Minibinder designs against a PTS EIIB type-1 domain

The target is a PTS EIIB type-1 domain-containing protein, from the family of sugar-uptake proteins that pass phosphate along to incoming sugar. Structures and outcomes on this page are all model predictions; none is a laboratory measurement.

Target sequence: MSQAQQIVDALGGFDNIVEIEPCITRLRCELEDASVVDEAALKSAGAHGVLVMGDTVQVIVGPNADNISEDIEDLR

Starting design, a 93-residue helical minibinder: SEEKEQLILVALYLVAAILDEHFPNGRELFRRFLREIDFDQLESAGSLEALVRRAYRQAVRFVREHAPDDPEGARDFEAEAREIFAALIEKAR

Backbone model:
Amino acid sequence: MSQAQQIVDALGGFDNIVEIEPCITRLRCELEDASVVDEAALKSAGAHGVLVMGDTVQVIVGPNADNISEDIEDLR
Amino acid sequence: SEEKEQLILVALYLVAAILDEHFPNGRELFRRFLREIDFDQLESAGSLEALVRRAYRQAVRFVREHAPDDPEGARDFEAEAREIFAALIEKAR
């Protein structure tokens, strides 16, 4: 399972993802329901940190954020 | 310790992202921040929470000193950094 697919699953699947915006070292994720986020799965997928802030989640992935975002978009 | 090192890494990644969001020269600012940050002050913190607070304060001081011509960028940086680092502090407790 790819890193991109692991991240999507941990965020609750594509149906739960409103928007993912890469920002250099982080993915800024707007979700329908942030309570379903599986933080342990995100860390297993390579996230260094996960910050849940209301309906948004910041996934700290390091300098490959743009590539990861593109990979996620390619899975749609 | 490994916990401190990981938290410093997360804090640095956050500073890089927030600088890029609010300054057109944010990547250049981040490279300068890396040269000026006092890692010993962070690593000597008595708790992970204190470490994060010190990282936040160093970042805000850095922006105030190195972006005086962009008060809107500095204000927006400080607002986002305050929110993000508060969340990081909660995780560090």

The modelled starting design lays two helices on the target. In helix 1, Leu9 and Val10 pack on target His48, and Tyr13 sits among Thr25, His48, Ile60, Gly62 and Pro63, with its backbone hydrogen-bonded to Thr25. Further along, Leu14 covers Leu51 and Ile60, Ala17 lies on Arg26, and Asp20 on Ile24. Binder Glu21 pairs with target Arg28 but also sits near target Glu21, a like charge. In helix 5, Glu80 forms a salt bridge with Arg26, while Glu83, Ile84 and Ala87 pack on Met53, with Ile84 also reaching Gln58. Lys91 pairs with Glu39, hydrogen-bonds through its side chain to the backbone of Val50, and packs on Leu51. Each design below is compared with the parent, the best design so far.

The first design carries A16L/D69G/A86G: one swap in helix 1, one in a loop, one in helix 5. Predicted binding to the target, direction: none. The parent stays. Ala16 only grazes target Ile24, and Leu16 packs on it properly, but Leu14 loses its packing on Leu51. The gain and the loss may offset each other. Positions 69 and 86 have no steady target contact before or after.

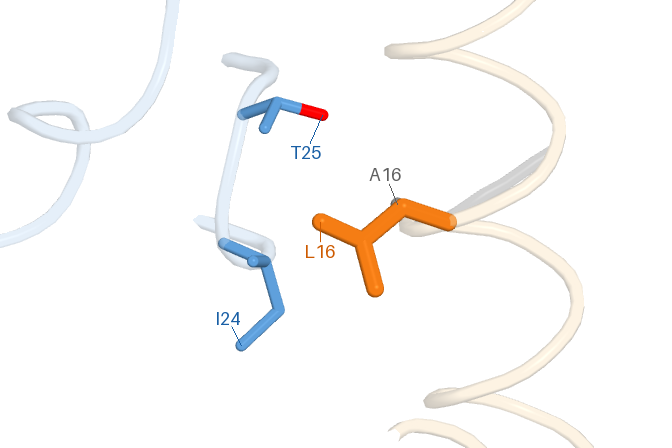
Close-up of A16L beside target Ile24 and Thr25, with the old side chain gray, the new one orange and the target blue. Here and below, any dashes link polar atoms that lie close in one sampled model; the discussion ignores those that don't recur across predictions.

Next is L9H/I18K/E83I, two swaps in helix 1 and one in helix 5. According to the structural model, this set strongly decreases binding to the target, and the parent is kept. In the parent, Leu9 packs on His48, Ile18 lightly touches Arg26, and Glu83 packs on Met53. The model finds no clear placement for the new design, so its contacts can't be read. Lys18 would put a positive charge near Arg26, which is a likely source of repulsion.

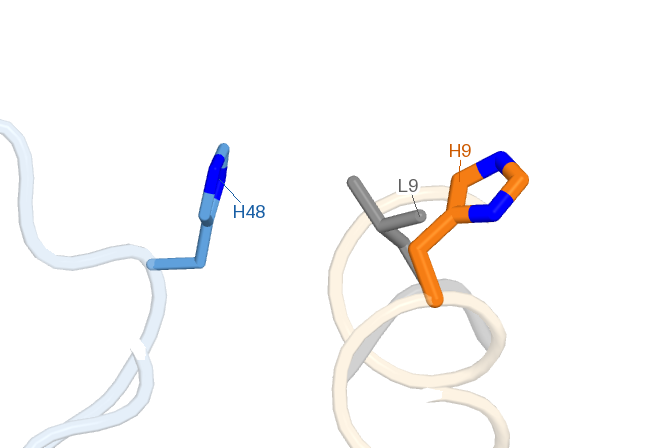
Close-up of L9H near target His48, with the variant laid onto the earlier design's pose.

R27L/E83Q/L88V changes helix 2 once and helix 5 twice. The predicted outcome for engagement of the target is a large loss, so the parent carries on. Residue 27 grazes Ile24 with either side chain, and Gln83 still packs on Met53 as Glu83 does. Val88 packs on Leu51, which Leu88 only brushes, while Lys91 gives up its own packing there. These contacts don't explain so large a drop.

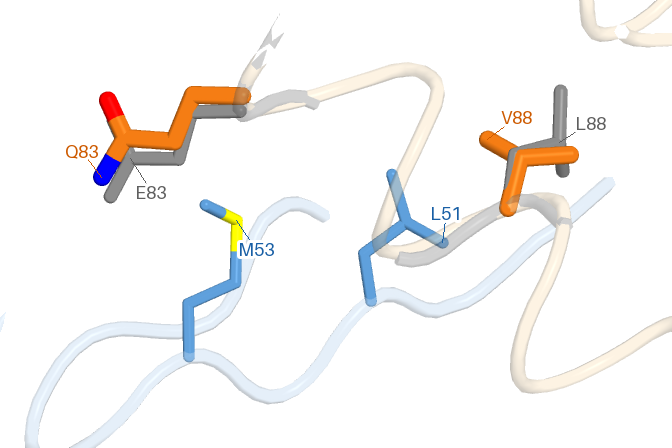
Close-up of E83Q and L88V beside target Leu51 and Met53.

L14A/D20P makes two swaps in helix 1. Predicted binding to the target, direction: steeply downward. The parent stays. Leu14 covers Leu51 and Ile60 in the parent, and Asp20 packs on Ile24, but the new design has no well-defined docking to compare. Proline is a poor fit inside a helix, so Pro20 may disturb the helix that carries much of the interface; the small Ala14 may matter too.

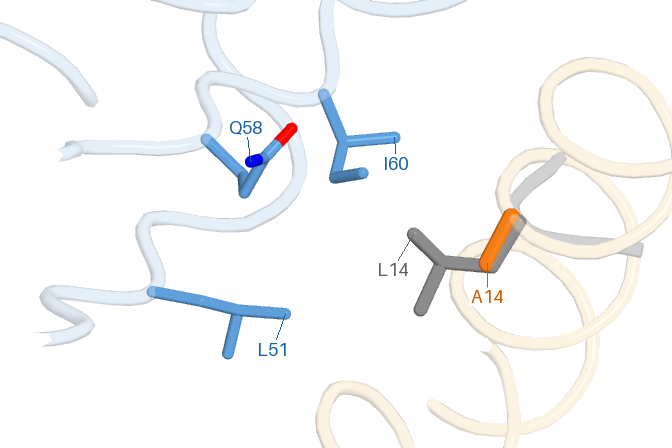
Close-up of L14A beside target Leu51, Gln58 and Ile60.

A16L/I84L pairs a helix 1 swap with a helix 5 swap. According to the structural model, the pair decreases binding to the target, a plain step down, and the parent remains. Leu16 again packs on Ile24, which Ala16 only grazes, and Leu84 keeps Ile84's packing on Met53 and Gln58. Nothing in these contacts accounts for the result.

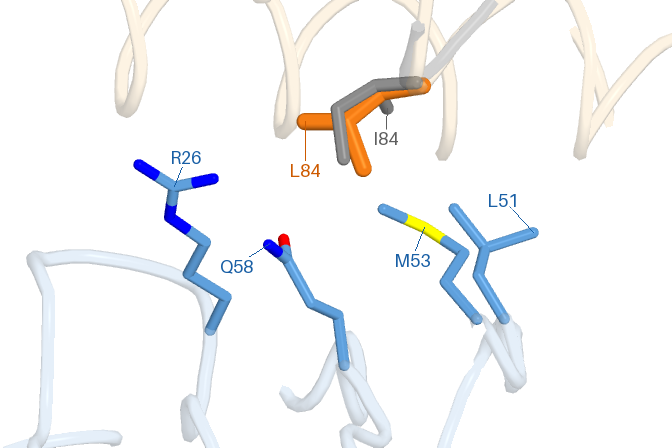
Close-up of I84L beside target Arg26, Leu51, Met53 and Gln58.

L9I/E80D/L88Q touches helix 1 once and helix 5 twice. The predicted outcome for engagement of the target is a large loss, and the parent holds. Leu9 packs on His48, Glu80 forms a salt bridge with Arg26, and Leu88 brushes Leu51; the model can't settle how the new design sits. Asp80 keeps the negative charge on a shorter side chain, which may not reach Arg26 as well.

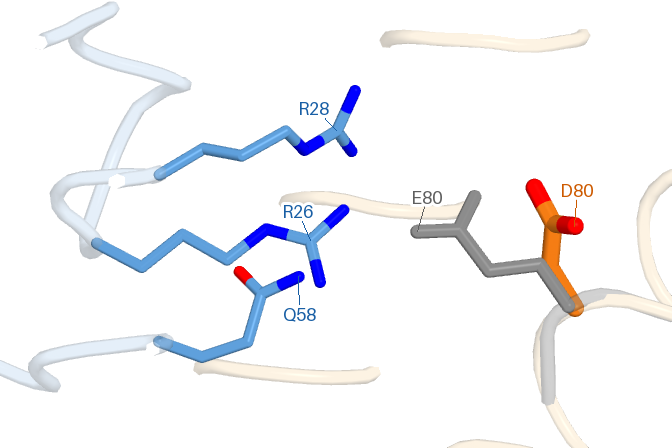
Close-up of E80D near target Arg26, Arg28 and Gln58.

A16K/K91Y swaps one residue in helix 1 and one near the end of helix 5. Predicted binding to the target, direction: far downward. The parent is unchanged. Lys91 holds a salt bridge with Glu39, a side-chain hydrogen bond to the backbone of Val50, and packing on Leu51. No dependable pose emerges for the variant, but Tyr91 has no positive charge to offer Glu39, a plausible part of the loss.

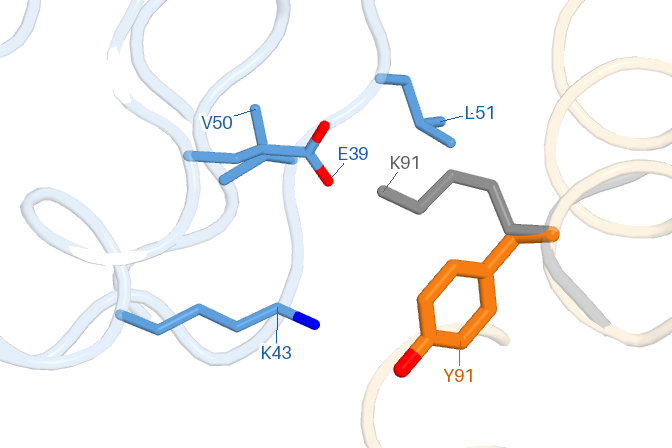
Close-up of K91Y near target Glu39, Lys43, Val50 and Leu51, with the variant laid onto the earlier design's pose.

A17S/E43R/I84L places swaps in helices 1, 3 and 5. According to the structural model, the set increases binding to the target, a plain improvement, and this design becomes the parent. Ala17 packs on Arg26, and Ser17 hydrogen-bonds to it, so a small polar side chain may suit that spot. Leu84 keeps the packing on Met53 and Gln58, and residue 43 has no steady target contact either way. Elsewhere, the Gln6 side chain bonds to the backbone of His48, Glu21 forms a salt bridge with Arg26, and Ala87 reaches Leu51, while Leu14 loses Ile60 and Lys91 loses Leu51. The swaps arrive together, so none can claim the gain.

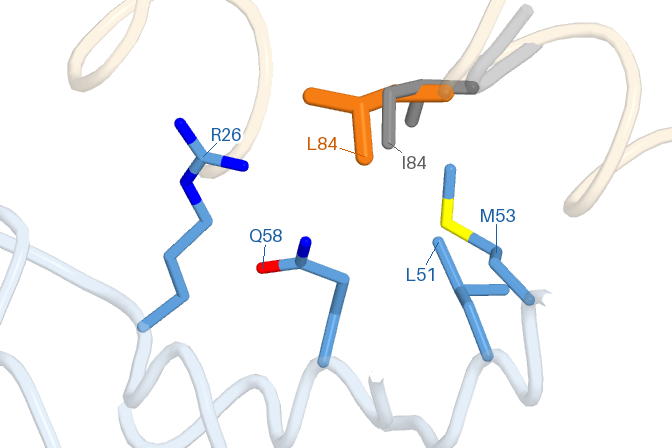
Close-up of I84L in the A17S/E43R/I84L design, beside target Arg26, Leu51, Met53 and Gln58.

From the new parent, D20G/L84A trims one side chain in helix 1 and one in helix 5. The predicted outcome for engagement of the target is a large loss, so the parent stays. Leu84's packing on Met53 and Gln58 shrinks to light touches on Leu51 and Met53, and Gly20 only skims Ile24. Leu14 regains Ile60, the Ser17 side chain bonds to the backbone of Cys23, and Glu21 packs on Cys23, yet the ranking still falls. The smaller hydrophobic surface at 84 is a likely contributor.

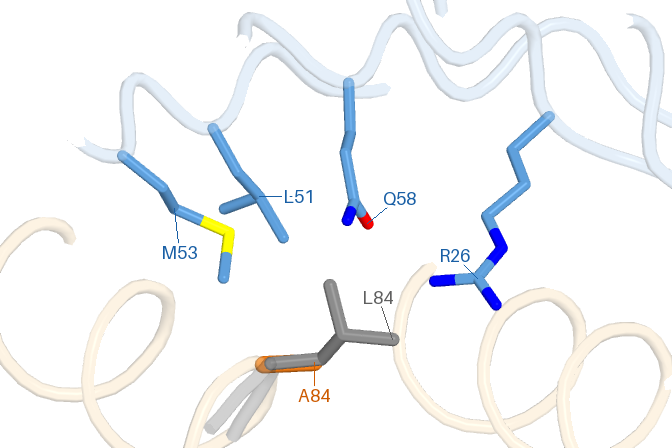
Close-up of L84A beside target Arg26, Leu51, Met53 and Gln58.

Q6D/A87F swaps a residue at the start of helix 1 and one in helix 5. Predicted binding to the target, direction: sharply downward. The parent is kept. Asp6 has no steady target contact, so Gln6's bond to the backbone of His48 is gone. Phe87 keeps Ala87's packing on Leu51 and Met53 and adds Val52. Extra contact doesn't rescue the design; a ring this much larger than Ala may strain the close packing there.

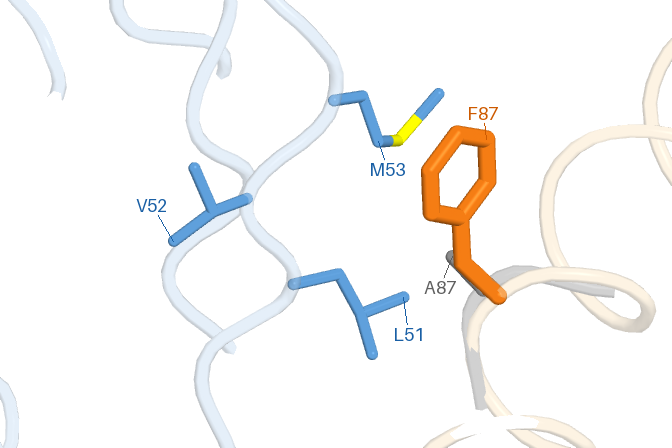
Close-up of A87F beside target Leu51, Val52 and Met53.

Y13Q/L14F changes two neighbors in helix 1. According to the structural model, the pair greatly decreases binding to the target, and the parent carries on. Tyr13 touches Thr25, His48, Ile60, Gly62 and Pro63, and Leu14 packs on Leu51. The variant's position on the target is unresolved. Gln13 has no aromatic ring to fill Tyr13's place, which may be part of the cost.

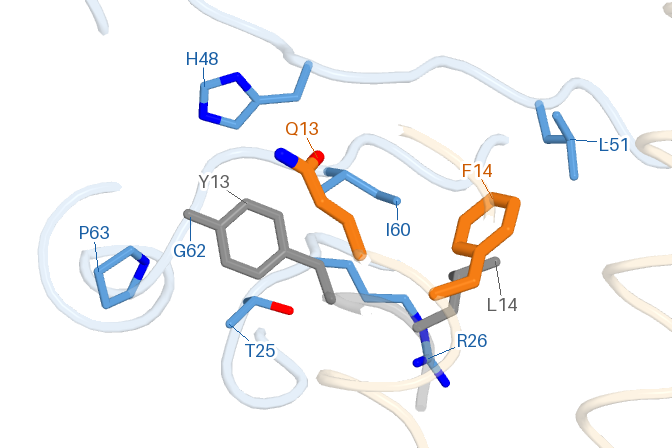
Close-up of Y13Q and L14F near target Thr25, Arg26, His48, Leu51, Ile60, Gly62 and Pro63.

L9Y/Y13F swaps two side chains in helix 1. The predicted outcome for engagement of the target is a large loss, and the parent stands. Phe13 keeps all of Tyr13's listed contacts, including the backbone hydrogen bond to Thr25. Tyr9, however, has no steady target contact, where Leu9 packs on His48. The bulkier ring at 9 probably fits less well, although removing Tyr13's hydroxyl can't be cleared of blame.

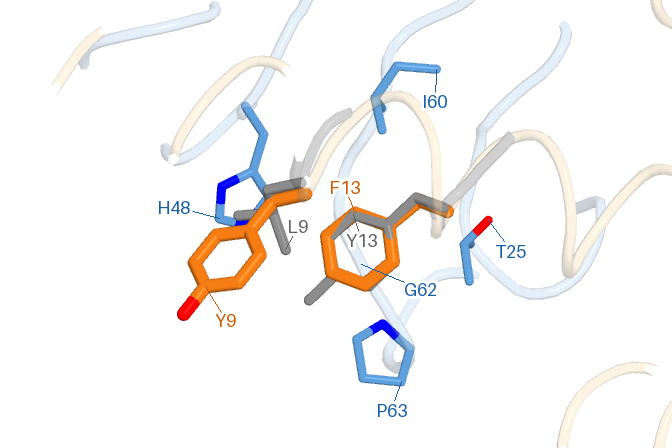
Close-up of Y13F and L9Y beside target Thr25, His48, Ile60, Gly62 and Pro63.

Q6T/E65R/D76R puts swaps in helices 1, 4 and 5. Predicted binding to the target, direction: none. The parent is retained. Thr6 only skims His48 and lacks Gln6's side-chain bond to its backbone, so that bond may add little. Positions 65 and 76 have no steady target contact with either residue.

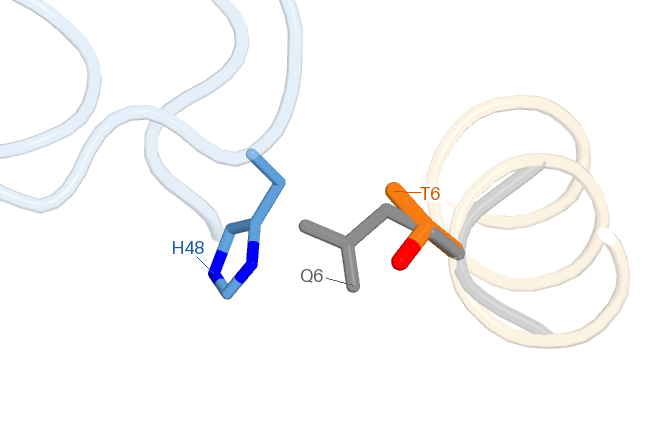
Close-up of Q6T beside target His48.

A16L/R54L combines a helix 1 swap with one in helix 4. According to the structural model, the pair increases binding to the target, a plain improvement, and it becomes the parent. Ala16 barely reaches Thr25, while Leu16 packs on it; the larger hydrophobic side chain probably covers more surface. Residue 54 has no steady target contact before or after. The two swaps come together, so the share due to Leu16 is uncertain.

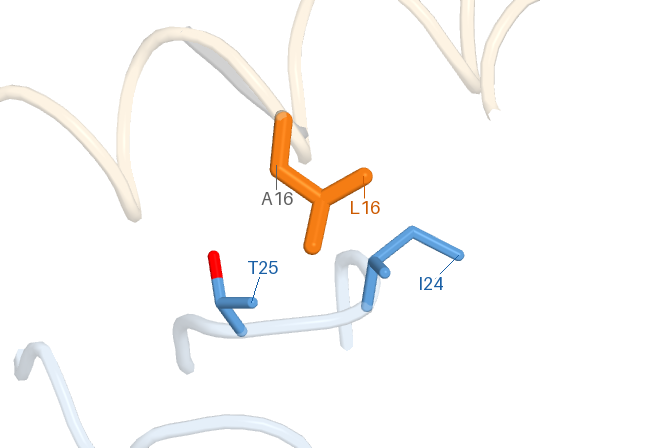
Close-up of A16L in the A16L/R54L design, beside target Ile24 and Thr25.

L9I/Y13R changes two contact residues in helix 1. The predicted outcome for engagement of the target is a large loss, so the parent stays. Leu9's packing on His48 and Tyr13's broad contact with the loops are both at stake, and the model gives no trustworthy arrangement for the replacements. Arg13 brings a charge and no aromatic ring to a mostly uncharged pocket, a likely mismatch.

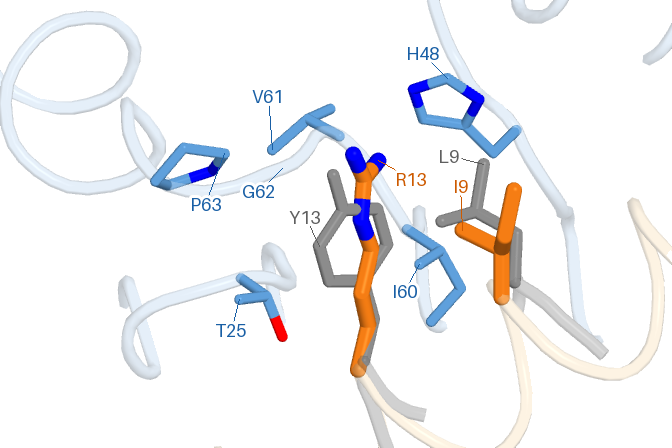
Close-up of Y13R and L9I near target Thr25, His48, Ile60, Val61, Gly62 and Pro63.

L16V/E21Q/L84Q makes two swaps in helix 1 and one in helix 5. Predicted binding to the target, direction: steeply downward. The parent remains. Val16 only skims Thr25, where Leu16 packs. Gln21 hydrogen-bonds to Arg26 and Arg28 but, being neutral, can't keep Glu21's salt bridge with Arg26, which may weaken the hold. Gln84 still packs on Met53 and Gln58.

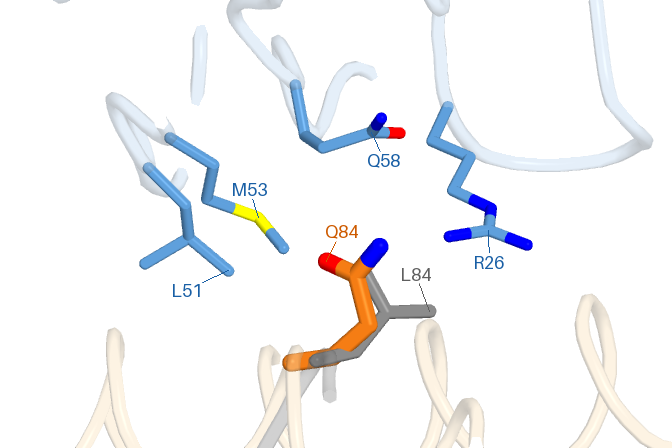
Close-up of L84Q beside target Arg26, Leu51, Met53 and Gln58.

V10T/Y13T puts two threonines into helix 1. According to the structural model, the pair greatly decreases binding to the target, and the parent is kept. Val10 packs on His48 and Tyr13 fills the space around the loops; how the variant would sit is unclear. Thr13 is far smaller than Tyr and has no ring, so it likely leaves much of that space empty.

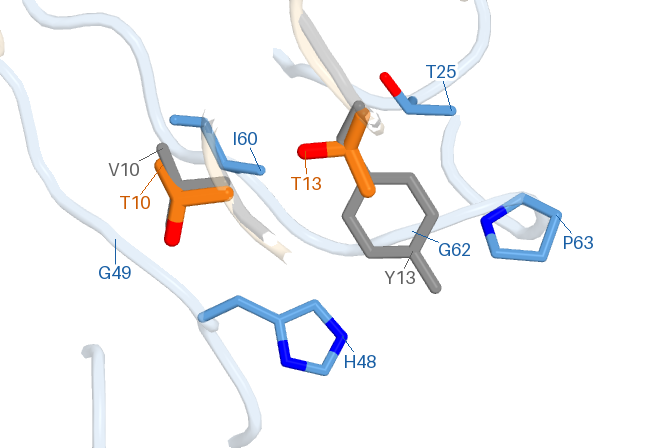
Close-up of Y13T and V10T near target Thr25, His48, Gly49, Ile60, Gly62 and Pro63.

V10W/A87Y/L88M enlarges one side chain in helix 1 and one in helix 5, and replaces Leu88 with Met. The predicted outcome for engagement of the target is a large loss, and the parent stays in place. Val10 packs on His48, Ala87 on Leu51 and Met53, and Leu88 on Leu51. The new design gives no readable interface. Two large rings at positions held by small side chains may be too bulky for this close contact.

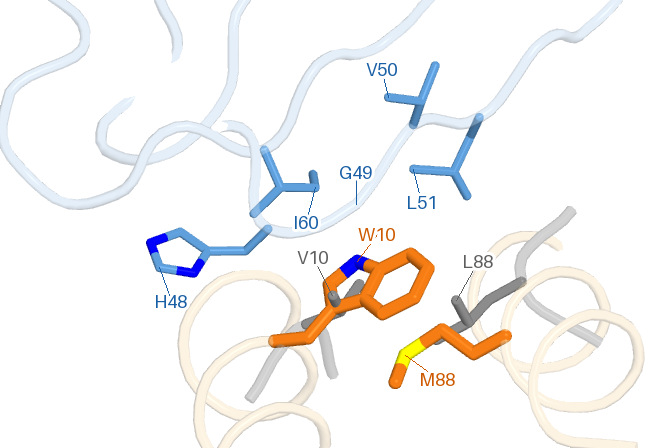
Close-up of V10W and L88M near target His48, Gly49, Val50, Leu51 and Ile60.

With every design compared, the best is the parent that stands, carrying A16L/A17S/E43R/R54L/I84L. It is predicted to be far better than the starting design, and its modelled interface is confident.

Final design: SEEKEQLILVALYLVLSILDEHFPNGRELFRRFLREIDFDQLRSAGSLEALVRLAYRQAVRFVREHAPDDPEGARDFEAEARELFAALIEKAR

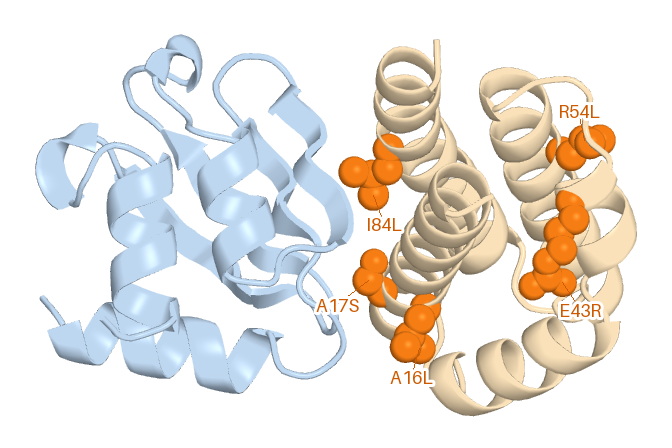
The whole final complex, with the target pale blue, the binder pale orange, and the side chains that differ from the start shown as orange spheres.

What this target wants from a binder, as far as the predictions favor anything, is a close-fitting helix pair with hydrophobic packing and a few well-placed charges. On helix 1, they favor Leu9 and Val10 against His48, Tyr13 among the 25, 48 and 60–63 residues, and Leu14 over Leu51. Every design that changes one of these falls far behind, though always with another swap alongside. Even Phe13, which keeps Tyr13's contacts, sits in a losing pair. Leu16 looks useful against Thr25, but its record is mixed: its company matters, with results ranging from worse to better.

Near Arg26, the predictions favor a small polar Ser17 and acids at 21 and 80. At the far end of helix 5, they favor Lys91, whose positive charge meets Glu39. On the same helix, position 84 seems to want a full-sized hydrophobic side chain over Met53 and Gln58; Leu84 is in the best design, while Ala84 and Gln84 appear only in heavy losses. Ala87 and Leu88 are best left alone, as is Glu83, although its contacts don't show why.

The things to avoid are large aromatic rings at 10 and 87, proline or glycine at 20, and polar replacements for the hydrophobic contacts. Position 6 looks more forgiving, since Thr6 costs nothing visible, while Asp6 appears only beside Phe87 in a losing design. These are leanings rather than rules, because every design here combines at least two swaps.